The target is a HicB-like antitoxin of toxin-antitoxin system domain-containing protein from Lactobacillales.

Target sequence: MNPITKIWRRKMKKRLVVYPAIFDDSENKKGVYSVEFPDVPDALTYGNSLAEALDRAPEALGLSLYELENLPDPSDINDIRKKNPQAIVNLVSVDLEKIRLTVKVPYVRKNTTLPADIAQQAEERNINFSETLLEGLKQKLKP

Starting nanobody, numbered sequentially along its chain: DVQLVESGGGLVQPGGSLRLSCAASESIAGIKHLAWYRQGPGEQRELVAVINILLSTQYADSVKGRFTISRDNAKNMVYLLMSNLRPEDTAVYYCNRGIFGPWGQGTQVTVSS

A model of the two together, with the target as the first chain:
């Protein structure tokens, strides 16, 4: 647990939501599941196994909902199952406040030095140094 | 509705590389999930790669380590960098947001010797 998380352990009001999700491998290689939410059409994830799909589903749901003040009404899971008899239909829950905190990842200042000609060219083109550095670091941190 | 137009496909030899582009008609900065799909000859459309608004990525096992999805919110572009291409990667490639239709025309990638 990093120091920021350890220092700021406070009781937050939970914002738990539950929606039915469709886990379907019919459009993929067998055993590879797309995860779709009938009530949240922009929530999308994928698993190379059912276990992975189930594990990834709450974050996808939460990312699509956490900024909404007025949430869509969840469908009745039995109705979804009737319409999708060949798919796995399960409820997926997520705490939207936990997702909101995850999205607000704290930033730290890092000082760095660049060749002057490169820095000047970047400034003339209005290139955002922090975004460029972040993109480069994320690429290098990929497994 | 945001329109997404795929480009960059072509004929490539096995082991080769190709970068697909997906141009959006409107800002993608607020779109939570963007994805590449593909459909090979006689096959159903399959999800290949997903990138979310936090720039976290997911890949089908069949392409993991060879393909890289990225998004450039400033240019309203989604990319798929494909390397070490194999004949089984031959397909029409599509980009989309979630399960929203309609699908674009796609871009054909053909990998053959």
């Amino acid at each position: 647990m990093n120091p920021i998380t350890k220092i700021w352990r406070r009781k937050m009001k939970k914002r738990l939501v539950v929606y039915p999700a469709i886990f379907d491998d019919s459009e993929n290689k067998k055993g590879v599941y797309s995860v779709e939410f009938p009530d949240v059409p922009d929530a999308l994830t994928y698993g190379n196994s059912l276990a992975e799909a189930l594990d990834r589903a709450p974050e996808a749901l939460g990312l699509s909902l956490y900024e909404l003040e007025n949430l869509p009404d969840p469908s009745d899971i039995n109705d979804i199952r009737k319409k999708n008899p060949q798919a796995i239909v399960n409820l997926v829950s997520v705490d939207l406040e936990k997702i909101r905190l995850t999205v607000k990842v704290p930033y730290v200042r890092k000082n760095t030095t660049l060749p002057a000609d490169i820095a000047q060219q970047a400034e003339e083109r209005n290139i955002n140094f922090s975004e460029t550095l972040l993109e480069g670091l994320k690429q290098k941190l990929k497994p | 509705d945001v329109q997404l137009v795929e480009s960059g496909g072509g004929l490539v030899q096995p082991g080769g590389s190709l970068r697909l582009s997906c141009a959006a008609s409107e800002s993608i900065a607020g779109i939570k999930h963007l994805a590449w799909y593909r459909q090979g000859p006689g096959e159903q459309r399959e999800l290949v790669a997903v990138i979310n608004i936090l720039l976290s990525t997911q890949y089908a096992d069949s392409v993991k380590g060879r393909f890289t999805i990225s998004r450039d919110n400033a240019k309203n572009m989604v990319y798929l960098l494909m390397s070490n291409l194999r004949p089984e990667d031959t397909a029409v490639y599509y980009c989309n947001r979630g399960i929203f239709g309609p699908w674009g025309q796609g871009t054909q990638v053909t990998v053959s010797s």

All structures and binding outcomes here are computed predictions, and none comes from an assay.

## Trial 1

Q: What does Q58H+Y59V do in the binder's CDR2?

A: It makes a poorer predicted binder, with no reliable pose. In the starting design, which stays the running best, Q58 hydrogen-bonds to target T45 and the Y46 backbone, while Y59's backbone bonds to target N48. Histidine may not reproduce glutamine's reach, but either change could be responsible.

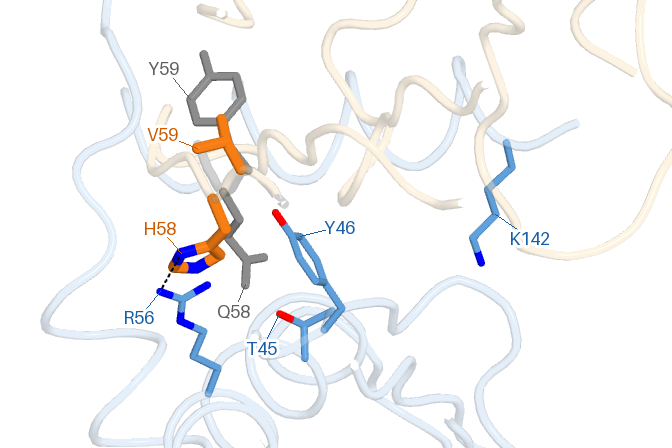
Q58H+Y59V near target T45, Y46 and R56, with old side chains gray, new ones orange and target residues blue. In every panel, a dashed line is a polar contact in that particular model; some don't hold up in repeat predictions, and the text doesn't count them.

## Trial 2

Q: How does H33L fare in CDR1?

A: It is expected to reduce affinity and is dropped. Binder H33 hydrogen-bonds to the backbone of target D42 and rests against L44 and A60. Leucine offers neither that bond nor a flat ring, which may explain its uncertain pose.

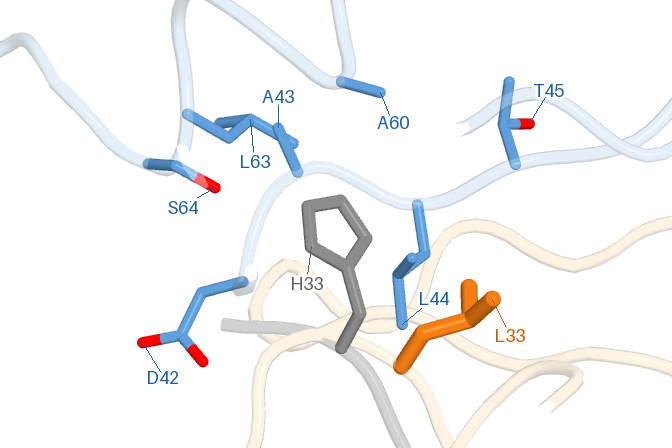
H33L beside target D42, L44 and A60.

## Trial 3

Q: What about L54F+F100Y, in CDR2 and CDR3?

A: This is expected to be a weaker binder and is not kept. Binder L54 touches target L63 and V103, and binder F100 touches target P41. Added bulk or polarity might disturb these nonpolar contacts, but the new pose is too uncertain to tell.

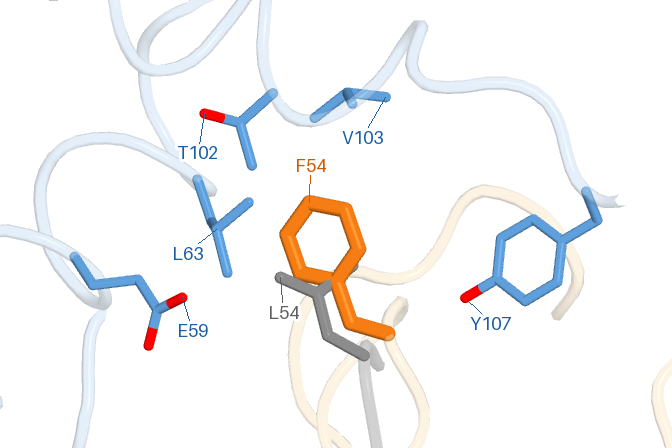
L54F near target L63, T102 and V103.

## Trial 4

Q: What happens with H33F+Q58N?

A: The pair gives a poorer predicted binder, so the start remains the running best. Phenylalanine keeps a ring but cannot bond to target D42, and the shorter asparagine may fall short of target T45 and Y46. No dependable pose emerges, and the two effects cannot be separated.

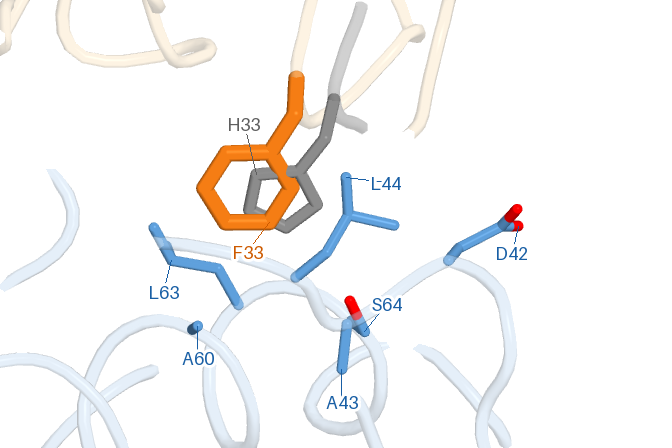
H33F among target D42, L44, A60 and L63.

## Trial 5

Q: Where does K32N+H33M take CDR1?

A: It is expected to be a far weaker binder and is discarded. Binder K32 forms a salt bridge with target E67 and lies against L63 and S64. Losing both its charge and the neighbouring ring plausibly explains why the binder finds no settled position.

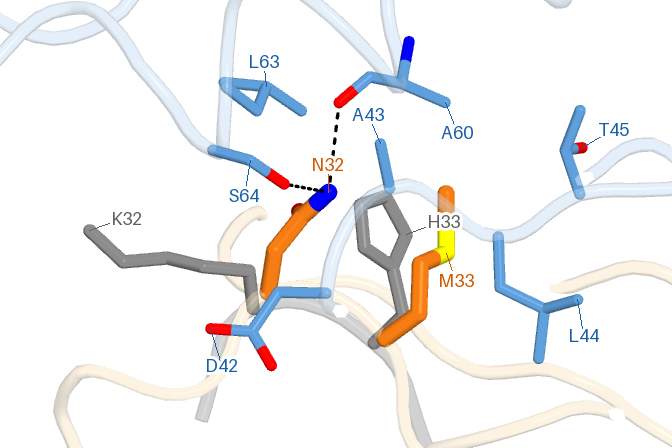
K32N+H33M near target D42, L44, L63 and S64.

## Trial 6

Q: What comes of V50W+L55I in CDR2?

A: It is expected to reduce affinity and is set aside. Binder V50 sits against target L44, whereas L55 only grazes target K138. Tryptophan may crowd a space that suits valine, though the paired changes and an unreliable pose leave this open.

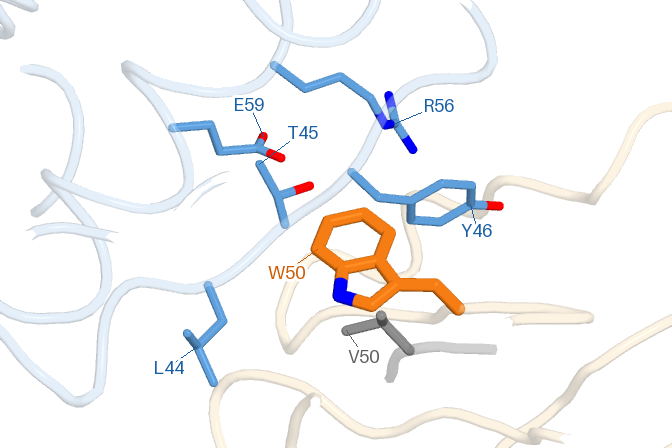
V50W near target L44, T45 and Y46.

## Trial 7

Q: How does H33F+Y59I compare with the running best?

A: It is a better predicted binder and becomes the running best. Binder F33 gives up the bond to target D42 but adds A43 and L63 to its contacts with L44 and A60, a nonpolar patch suited to a phenyl ring. Binder I59's backbone bonds to target Y46 as well as N48.

The pose shifts: binder V50 reaches target Y46, N52 hydrogen-bonds to target E59, and I53 meets target L63. Binder Q44, A60 and I99 lose touch with target E27, Y46 and E36, respectively. Since H33F also appeared in trial 4, its value may depend on the accompanying change.

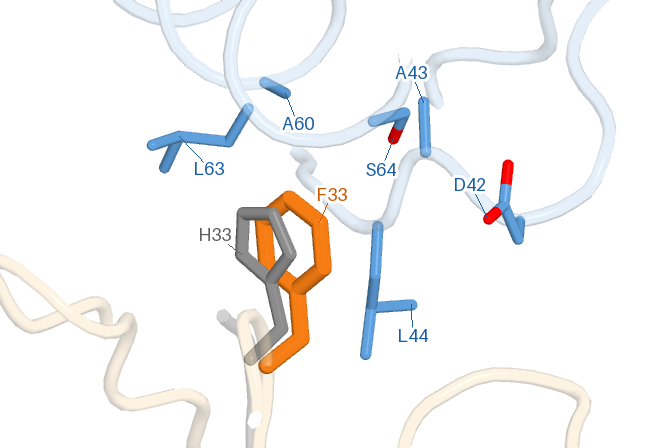
H33F near target A43, L44, A60 and L63, with the old binder laid onto the new pose.

## Trial 8

Q: What does G101Y do in CDR3?

A: It is expected to enhance affinity and is carried forward. Binder G101 has no lasting contact with the target. Tyrosine both leans on target D42 and hydrogen-bonds to it, which probably accounts for the gain.

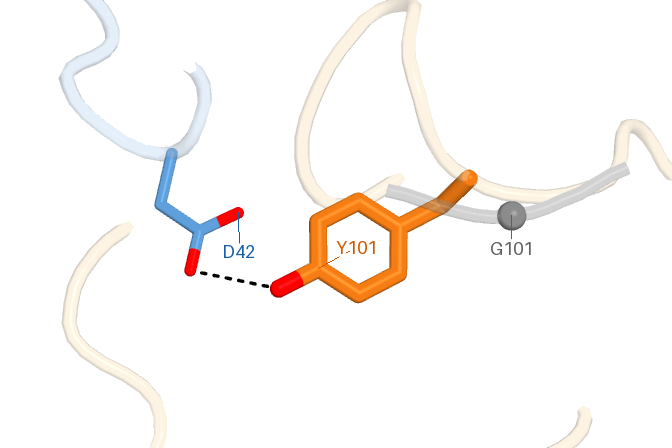
G101Y beside target D42, with the old binder superimposed on the new pose.

## Trial 9

Q: What follows from I59Y, which restores the starting residue?

A: The result is a poorer predicted binder, so I59 stays. The backbone bonds to target Y46 and N48 persist. Elsewhere, binder K32 gains contact with target L63 and binder L54 loses target T102. Isoleucine is favored here, but the contacts do not clearly show why.

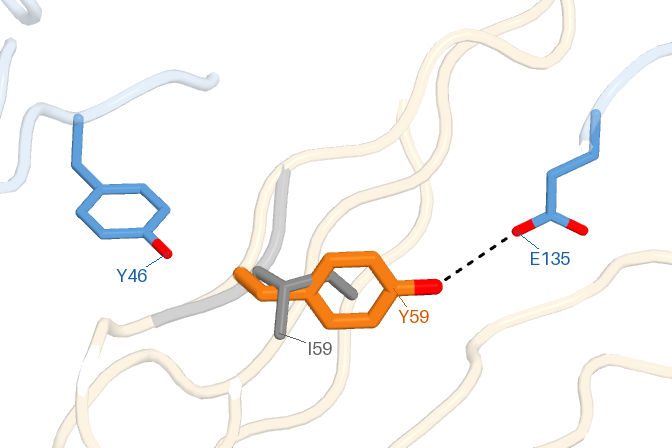
I59Y with target Y46 and E135, the old binder overlaid on the new pose.

## Trial 10

Q: What is the effect of F33L?

A: It is expected to reduce affinity sharply, and F33 is retained. The binder's ring spans target L44, A60 and L63, while leucine yields no trustworthy pose. Together with trial 2, this suggests that the patch needs a ring's shape, not just a hydrophobic group.

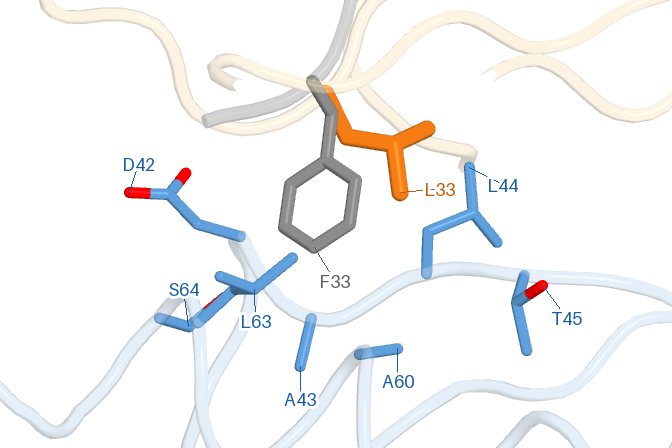
F33L near target L44, A60 and L63.

## Trial 11

Q: How does L54I fare in CDR2?

A: It is expected to be a stronger binder and becomes the running best. Binder L54 touches target L63, T102 and V103, whereas I54 keeps only V103, so the contacts do not explain the gain. Branching closer to the backbone may suit the loop.

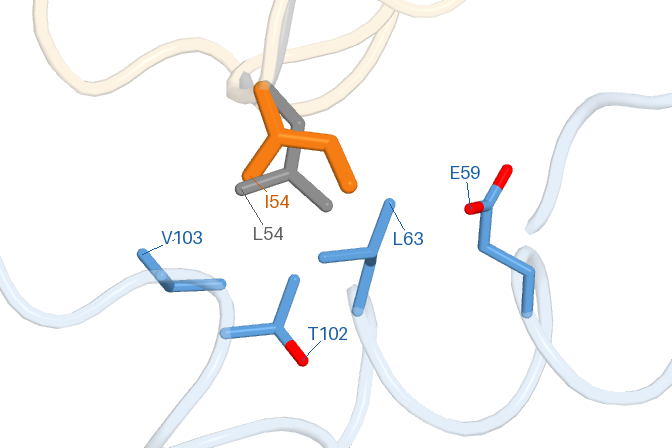
L54I near target L63, T102 and V103.

## Trial 12

Q: What happens with F33L+R97K, in CDR1 and CDR3?

A: This is a far poorer predicted binder and is dropped. Binder R97 only brushes target L44, and lysine preserves its charge. Removing the ring from target A43, L44, A60 and L63 is the likelier cause of the uncertain pose, given trial 10.

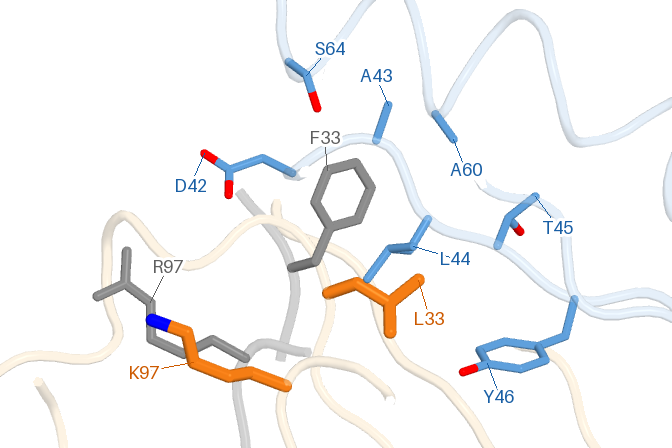
F33L+R97K around target A43, L44 and A60.

## Trial 13

Q: And F33L+R97V?

A: It too is expected to be a much weaker binder, leaving the running best unchanged. A small nonpolar residue in place of binder R97, near target L44, does not restore a credible pose. The shared F33L probably masks any effect of position 97.

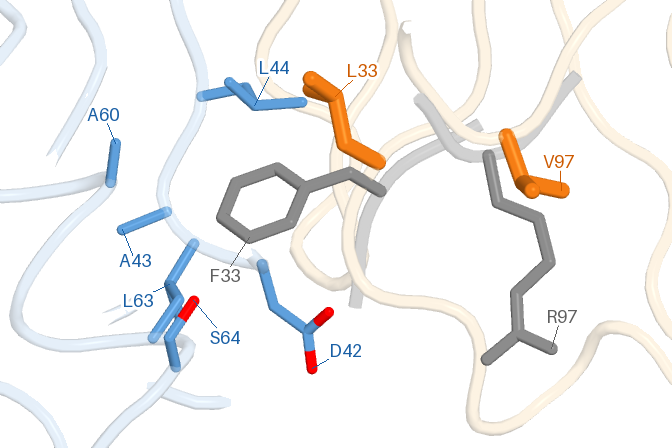
F33L+R97V around target L44, A60 and L63.

## Trial 14

Q: What does Q58E do in CDR2?

A: It is expected to reduce affinity greatly, so Q58 stays. Binder E58 keeps the hydrogen bonds to target T45 and the Y46 backbone, and adds a salt bridge with target R56. These contacts do not explain the loss. The cost of burying a charge, or repulsion from target E52, might outweigh the new bridge.

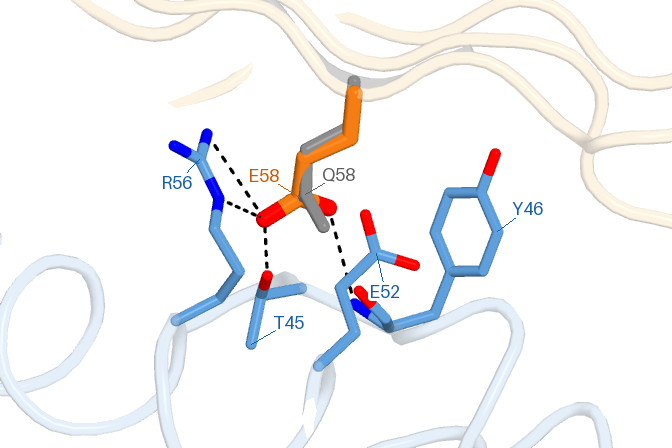
Q58E among target T45, Y46, E52 and R56.

## Trial 15

Q: What comes of L55G+F100I, in CDR2 and CDR3?

A: The pair makes a better predicted binder and is kept. Binder position 55 has no lasting target contact before or after. Binder I100 holds phenylalanine's contact with target P41 and adds D42, although binder Y101 loses its hydrogen bond to D42. A closer fit at 100 or a more flexible CDR2 could help, but neither change is tested alone.

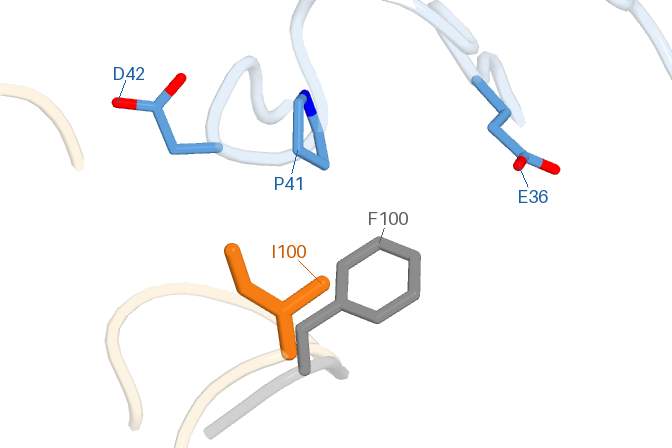
F100I near target E36, P41 and D42.

## The final design

The best design overall carries H33F+L54I+L55G+Y59I+F100I+G101Y. It is a far better predicted binder than the start, with a confidently modelled interface.

Final sequence: DVQLVESGGGLVQPGGSLRLSCAASESIAGIKFLAWYRQGPGEQRELVAVINIIGSTQIADSVKGRFTISRDNAKNMVYLLMSNLRPEDTAVYYCNRGIIYPWGQGTQVTVSS

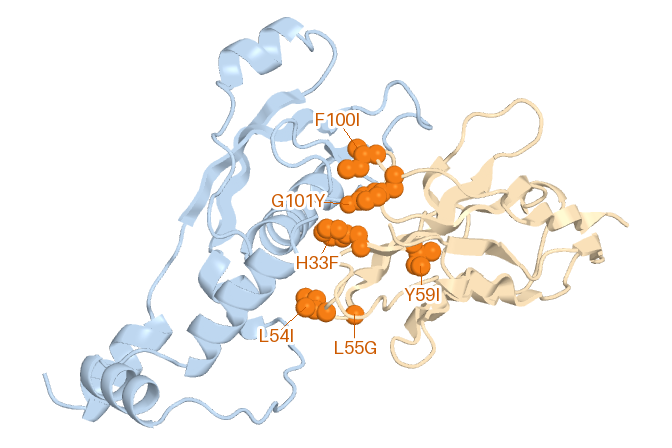
The whole final complex, with the target pale blue, the binder pale orange and side chains that differ from the start as orange spheres.

## What this target wants

The predictions favor phenylalanine at binder position 33, over target A43, L44, A60 and L63, in combination with I59. Nonpolar binder residues surround it: L47 and V50 against target Y46, I53 and I54 against target V103, and I100 against target P41 and D42. Tyrosine is favored over glycine at 101, although its hydrogen bond does not last.

On the polar side, the modelled interface pairs binder K32 with target E67, and binder N52 with target E59. Binder S56 and T57 bond to target R56, neutral Q58 to target T45 and Y46, and residues 59 to 61 to target Y46 and N48, largely through backbone.

The predictions argue against leucine at binder position 33, glutamate at 58 and a return to tyrosine at 59. Bulky rings at 50 and 54, other replacements at 58, and K32N+H33M also look unfavorable, though that evidence comes only from paired changes.